Mutating a minibinder against a LytTR family regulator

The target is a LytTR family transcriptional regulator from Mycoplasmatota, possibly a single domain of it: MKIKINVLEELDDIEVIIQAKEISSEVKNIERFISLYDVSFQVKKDQRNFTISPREVYYVDAVDHDVFIYTKDDVYETSYKLYQLEEMFSSLLLRVNKNTLVNIKKIDSFKSSLNGRMEAELKNKDKIVISRMYVSKLKEALKGEYR

The starting binder has 71 residues: QDEEEEEEEEEELAIMMEMLAEEARELLERFEAARSGGASAASRREIRRSMRTLMHRARLFLRRLERFLRR

Predicted structure:
């Protein structure tokens, strides 16, 4: 893959042009990643507000009415509910059990677990359980990702 | 129904517990390697951040476990 950067002062914003022989899953994945570049949402840590990109999210975990955002090295809180994040970032975050969303691009590996479940290891080495209800959806999403 | 749902939750809690134990063991190995090998300041900071997130994950697991046992 070649990358070319042209500086054109007349432009109001960044333009991204993807040239390919055909629209493949690889082209679609690049398009999806780029489309999330301008999106961010508010999170909180130690009474301070931060803005992060959904691309920084490794997974989301909910306990009671608290929702936590895990990144590579940090954990944040958010006022968004789990289902809201699932809807907002459905191209990136996939539900894997009733309390957890995972960023499919951050999964490093997975293996079989008890009674039709799976266990995923993320690129930051954190491990999550995938409930049997969600295994088929995860496998389908990963086929698109690794093709 | 309620009994089946309780069994599902219990099994997932057991898996989460085993996963946390494995994560803690792996982190301990990294910590020992860093101390023995004279790791960089950046490497030591990364390990401390991992310790903090593991602690947070463990706290959330304990909250789930407490709710389960209360039933």
């Amino acid at each position: 893959m070649k990358i070319k950067i042209n500086v054109l002062e007349e432009l109001d914003d960044i333009e991204v042009i993807i040239q390919a022989k055909e629209i493949s899953s690889e082209v679609k994945n690049i398009e999806r990643f780029i489309s999330l570049y301008d999106v961010s949402f508010q999170v909180k840590k130690d009474q301070r507000n931060f803005t992060i990109s959904p691309r920084e999210v490794y997974y989301v975990d909910a306990v009671d009415h608290d929702v936590f955002i895990y990144t590579k090295d940090d954990v944040y809180e958010t006022s968004y509910k789990l289902y809201q994040l699932e809807e907002m970032f459905s191209s990136l975050l996939l539900r894997v059990n009733k309390n957890t969303l995972v960023n499919i691009k951050k999964i490093d590996s997975f293996k079989s677990s008890l009674n039709g479940r799976m266990e995923a290891e993320l690129k930051n080495k954190d491990k999550i359980v995938i409930s049997r209800m969600y295994v088929s959806k995860l496998k389908e999403a990963l086929k698109g990702e690794y093709r | 129904q309620d009994e089946e749902e309780e069994e599902e939750e219990e099994e997932e809690l057991a898996i989460m517990m085993e996963m946390l134990a494995e994560e803690a063991r792996e982190l301990l190995e990294r910590f020992e390697a860093a101390r023995s090998g004279g790791a960089s300041a950046a490497s030591r900071r990364e390990i401390r951040r991992s310790m903090r997130t593991l602690m947070h994950r463990a706290r959330l697991f304990l909250r789930r476990l407490e709710r389960f046992l209360r039933r």

The site lies mostly on the target's strands and loops. Binder helix 1 runs along target residues L114 to R132, while helix 2 faces Y59 to V75 and reaches D126 and K127. All structures here are computed rather than measured, as is every verdict on whether binding rises, falls or holds. Mutations are always in the binder, and each design is compared with the incumbent, the best so far.

1. What does E11→W do in helix 1? Result: predicted binding is reduced, and the starting design stays. Glutamate forms a hydrogen bond with target N115 and a salt bridge with R117. Tryptophan rests against both but supplies neither bond, and binder E12 also loses its bridge to R117. This arginine appears to need acidic partners more than bulk.

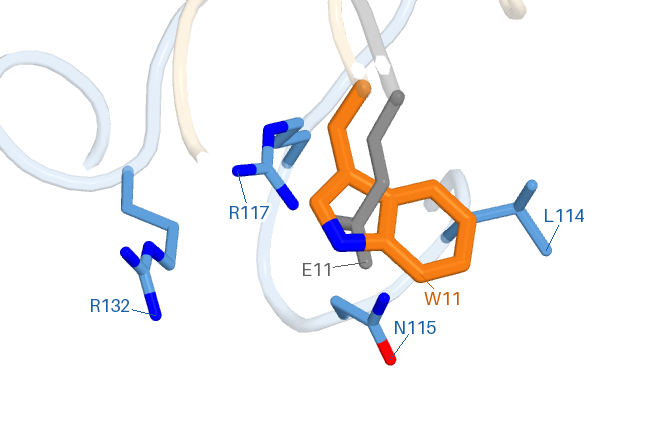
E11→W near target L114, N115, R117 and R132, with the old side chain gray, the new one orange and the target blue. In every panel, a dashed line is a polar contact in that particular model; a bond that most other predictions lack is treated as absent in the text.

2. How does R57→V fare in helix 2? Result: it is computed to be strongly unfavorable and is discarded. Arginine lies against target Y59, Y70 and D126, and hydrogen-bonds to Y59 and the K127 backbone. With valine, no reliable binding pose emerges, probably because a short nonpolar side chain cannot make those links.

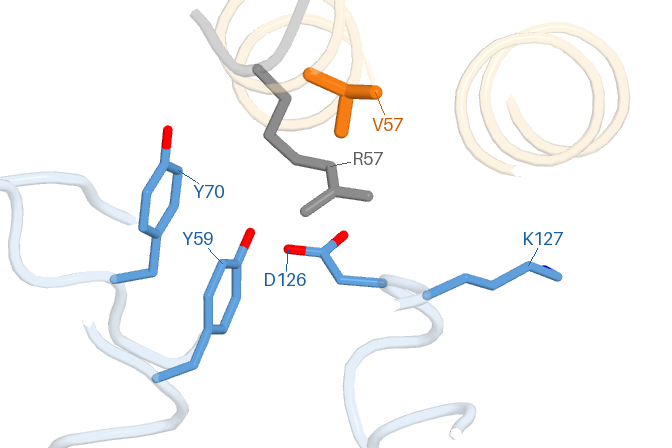
R57→V overlaid on the incumbent's pose, with target Y59, Y70, D126 and K127.

3. What follows from R64→E, further along helix 2? Result: predicted binding drops sharply, so arginine stays. It forms a salt bridge with target D61 and a hydrogen bond to the A62 backbone. The variant cannot be placed with confidence, plausibly because glutamate brings negative charge to an acidic patch.

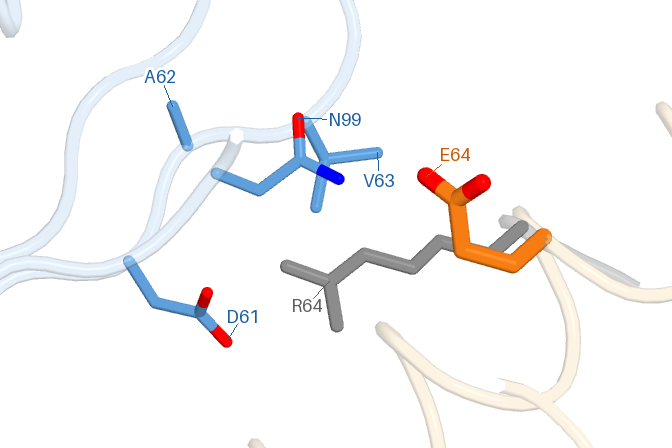
R64→E overlaid on the incumbent's pose, with target D61, A62, V63 and N99.

4. What happens with H56→N, R57→N and R63→Q together? Result: the set is predicted to weaken binding greatly and is dropped. H56 touches target F68 and V75 and hydrogen-bonds to Y70, while R63 bridges to target D64 and D66. The amides remove a ring and both arginine charges, and no dependable pose remains. Losing R57 might alone suffice, given design 2.

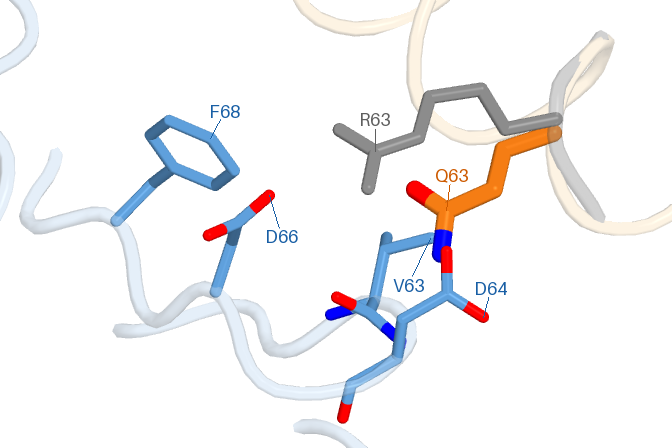
R63→Q overlaid on the incumbent's pose, with target V63, D64, D66 and F68.

5. How do E32→L in helix 1 and R49→I in helix 2 compare? Result: predicted binding is improved, and this design becomes the incumbent. Position 32 has no steady target contact either way. Isoleucine 49 still touches target D73 but gives up arginine's salt bridge, and binder E26 and E46 are no longer close to target acids. Less repulsion may help, but neither mutation can be credited alone.

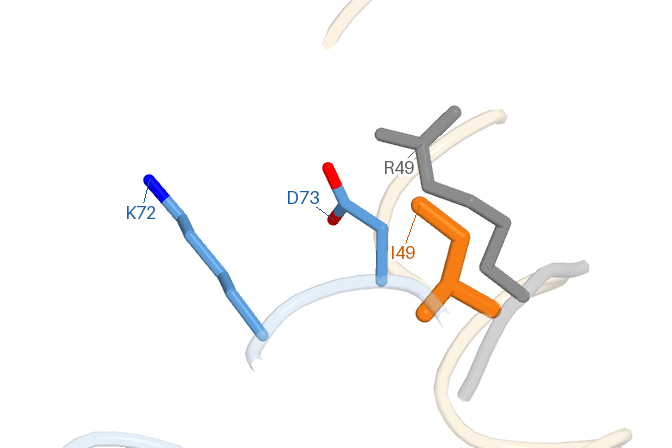
R49→I beside target K72 and D73.

6. What comes of combining M19→W, H56→W and R67→H? Result: the combination is computed to be highly unfavorable and is set aside. M19 nestles against target E119 and K127 to V129, H56 meets the aromatic patch, and R67 pairs with target D64. The variant has no trustworthy pose. The tryptophans may crowd the interface, though the cause is not isolated.

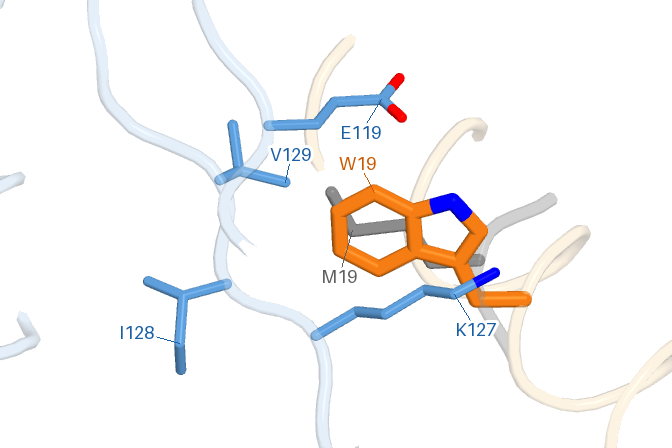
M19→W near target E119, K127, I128 and V129.

7. What is the effect of E12→D in helix 1? Result: it is predicted to weaken binding, so glutamate stays. Aspartate keeps the salt bridge to target R117 and the hydrogen bond to S131, but no longer lies snugly against R117. The extra methylene of glutamate may improve the fit here.

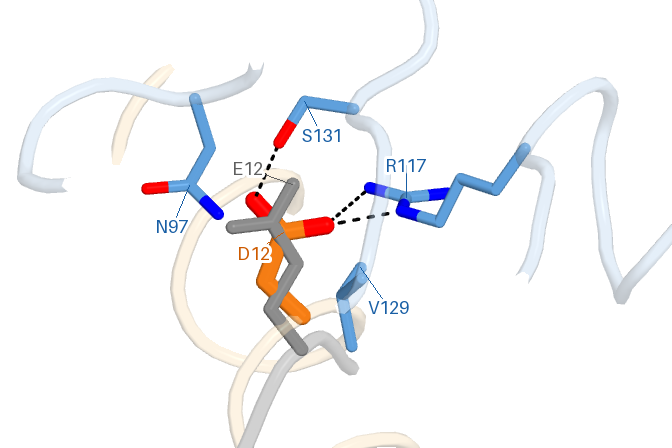
E12→D among target N97, R117, V129 and S131.

8. What does T53→I do in helix 2? Result: the mutation is computed to be favorable and is carried forward. Both side chains touch target Y70, and binder M16 regains a contact with target V129 that lapsed in design 5. Replacing a hydroxyl with hydrocarbon probably suits the tyrosine ring.

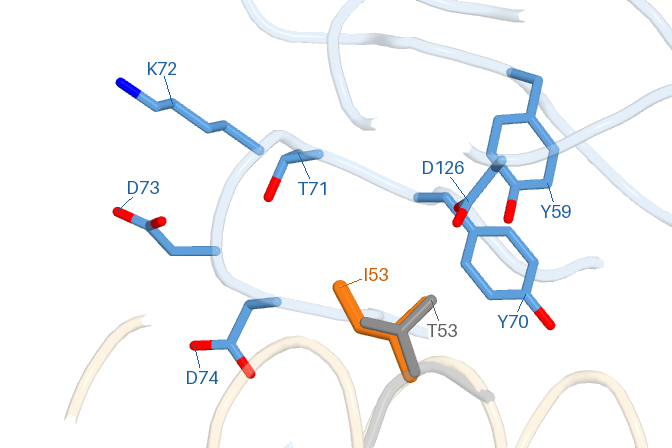
T53→I near target Y59, Y70, D73 and D126.

9. How does E12→D fare alongside L60→V in helix 2? Result: predicted binding is essentially unchanged, and the incumbent stands. Aspartate again keeps its polar bonds with less packing, while valine retains leucine's contacts with target V63 and F68. Valine may offset the cost of aspartate, but the incumbent has also changed since design 7.

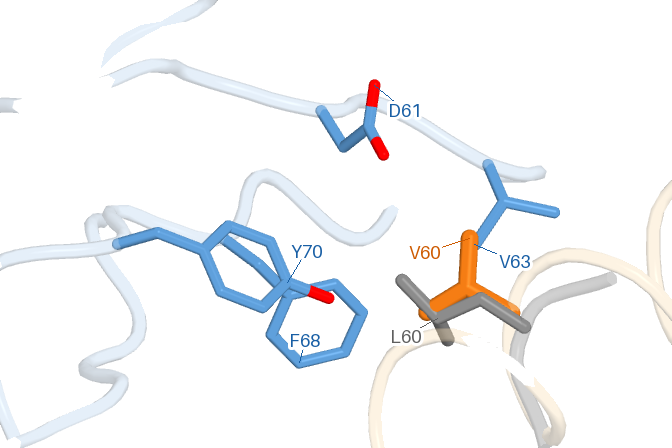
L60→V near target D61, V63, F68 and Y70.

10. What about R52→Y with R67→H, both in helix 2? Result: the pair is computed to be about neutral and is not kept. Salt bridges from position 52 to target D74 and from 67 to target D64 give way to hydrogen bonds and close contact. Tyrosine also removes a positive charge near target K45. These acids seem to accept neutral hydrogen-bond donors.

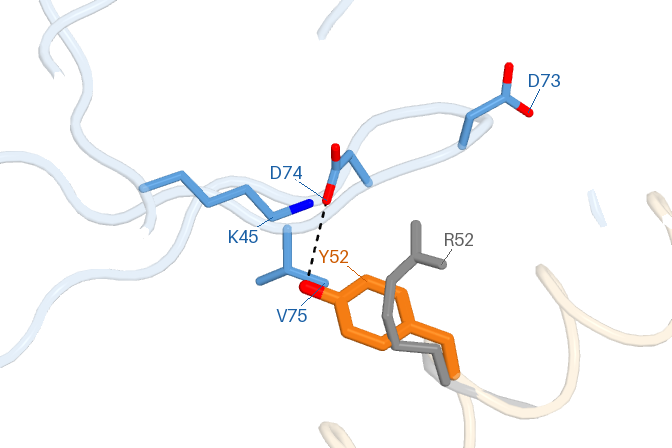
R52→Y near target K45, D73, D74 and V75.

11. What happens when E12→D joins E23→V and G37→T in helix 1? Result: predicted binding falls, and none is retained. Aspartate keeps all of glutamate's contacts this time, and position 37 stays off the interface. Valine 23 removes a charge near target D126, but loses contact with it and the hydrogen bond to the K127 backbone. That loss may outweigh the relief from repulsion.

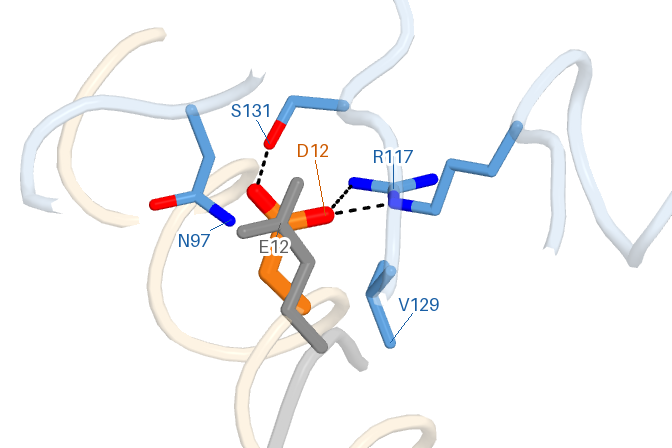
E12→D with target N97, R117, V129 and S131.

12. How do M19→W and E26→Y fare in helix 1? Result: they are computed to be unfavorable and are left behind. Tryptophan touches the same target residues as methionine, but binder I15 loses contact with target E119, and M16 with V129. Tyrosine 26 gives up the salt bridge to target K127 and finds no steady partner. Either crowding or the missing bridge could be responsible.

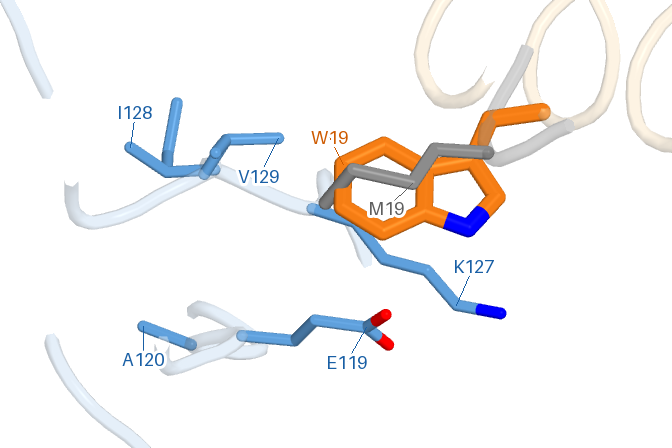
M19→W beside target E119, A120, K127, I128 and V129.

13. What do E12→A and I53→L do together? Result: predicted binding is greatly reduced, so the incumbent remains. Alanine only grazes target R117, losing the salt bridge and the hydrogen bond to S131. Leucine moves off target Y70 toward D73, D74 and V75. Each helix loses an apparently useful contact, and their shares cannot be separated.

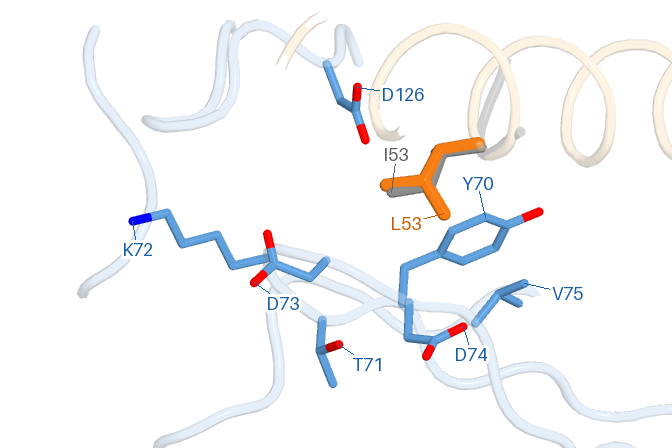
I53→L near target Y70, D73, D74 and V75.

14. What follows from E18→R in helix 1 with L60→V and R64→K in helix 2? Result: the set is predicted to strengthen binding and becomes the incumbent. Position 18, previously without a steady partner, gains a salt bridge to target E119. Valine keeps the contacts with target V63 and F68, and lysine preserves the D61 bridge while losing the A62 backbone bond. The new bridge is a plausible contributor, though it is not tested alone.

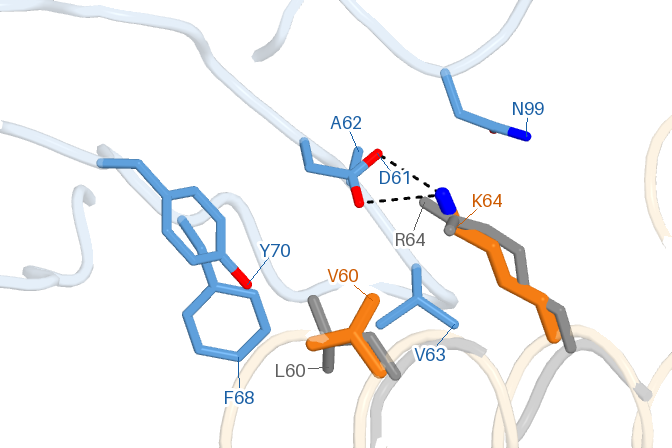
R64→K and L60→V near target D61, A62, V63 and F68.

15. How does the combination of M19→F, I49→V and I53→E fare? Result: it is predicted to weaken binding and is dropped. Phenylalanine keeps methionine's partners, but binder E23 loses its bond to the target K127 backbone. Valine 49 loses contact with target D73, and glutamate 53 leaves Y70 and merely brushes D73. An acid probably sits poorly beside this acidic loop, but any of the mutations may contribute.

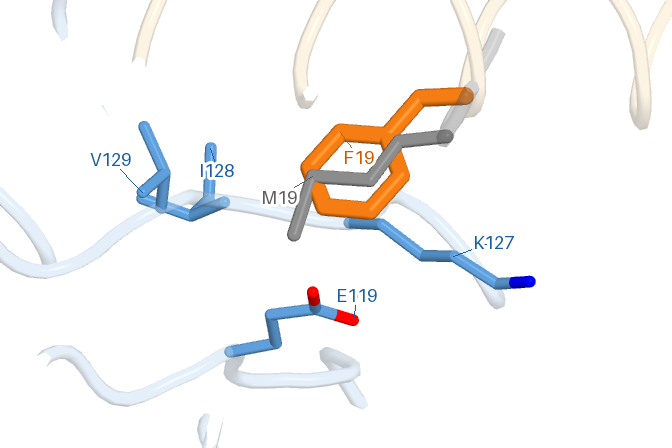
M19→F beside target E119, K127, I128 and V129.

16. What does M19→L do alone? Result: predicted binding stays about level, and methionine is retained. Leucine touches target E119, K127 and V129 but not I128. A nonpolar side chain of similar size seems sufficient.

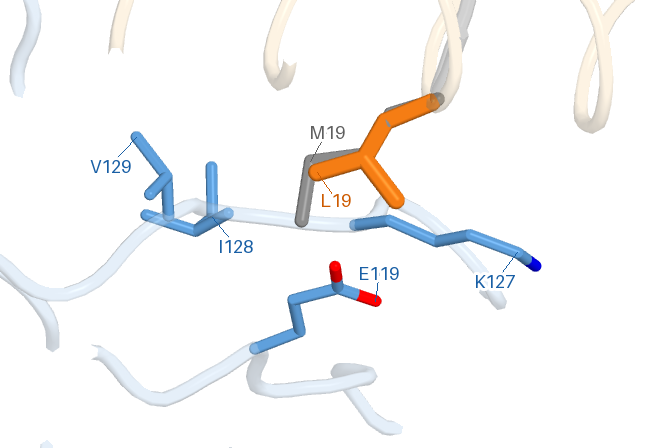
M19→L beside target E119, K127, I128 and V129.

17. What comes of E5→F, E11→M and E26→K in helix 1? Result: predicted binding is reduced, and the incumbent holds. Position 5 has no steady target contact before or after. Methionine 11 loses the bonds to target N115 and R117, and binder E12 loses its R117 bridge, as in design 1. Lysine 26 turns attraction to target K127 into likely repulsion. Both lost acids plausibly matter.

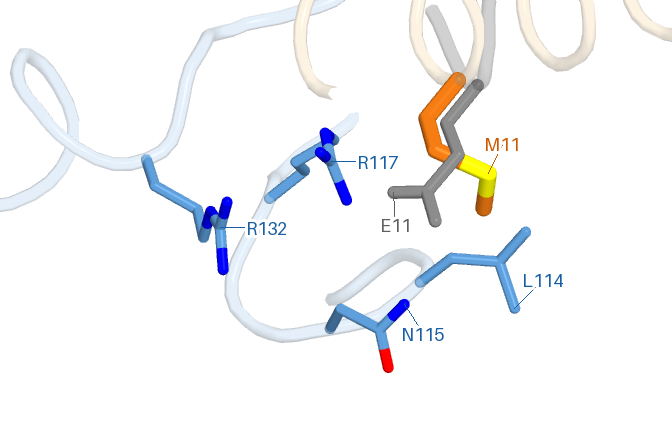
E11→M near target L114, N115, R117 and R132.

The best overall is design 14, which carries E18→R, E32→L, R49→I, T53→I, L60→V and R64→K. Its modelled interface is confident, and its predicted binding is far better than at the start.

Its sequence is: QDEEEEEEEEEELAIMMRMLAEEARELLERFLAARSGGASAASRREIRISMRILMHRARVFLRKLERFLRR

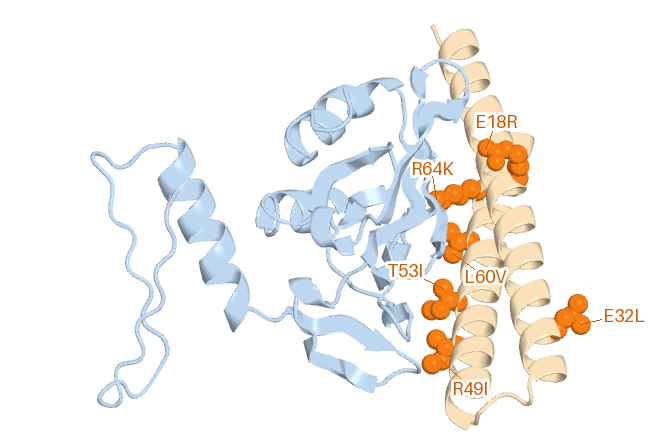
The final complex, with the target pale blue, the binder pale orange and the side chains that differ from the start as orange spheres.

On helix 1, the predictions favor glutamates at 11 and 12 around target R117, where E8 also pairs, and a medium nonpolar side chain at 19 against V129. The best design also pairs R18 with target E119, and E23 and E26 with K127, although those positions are only tested in combinations.

On helix 2, they favor arginine at 57, isoleucine at 53 against target Y70, and a positive charge at 64 facing D61. Leucine or valine at 60 covers target V63 and F68. H56 and R63 contact the aromatic patch and the neighboring acids, while positions 52 and 67 appear more tolerant.

The predictions argue against valine at 57, an acid at 64, and tryptophan in place of E11. Less directly, they disfavor aromatic rings at 19, an acid at 53, a positive charge at 26, and cutting E12 back to alanine.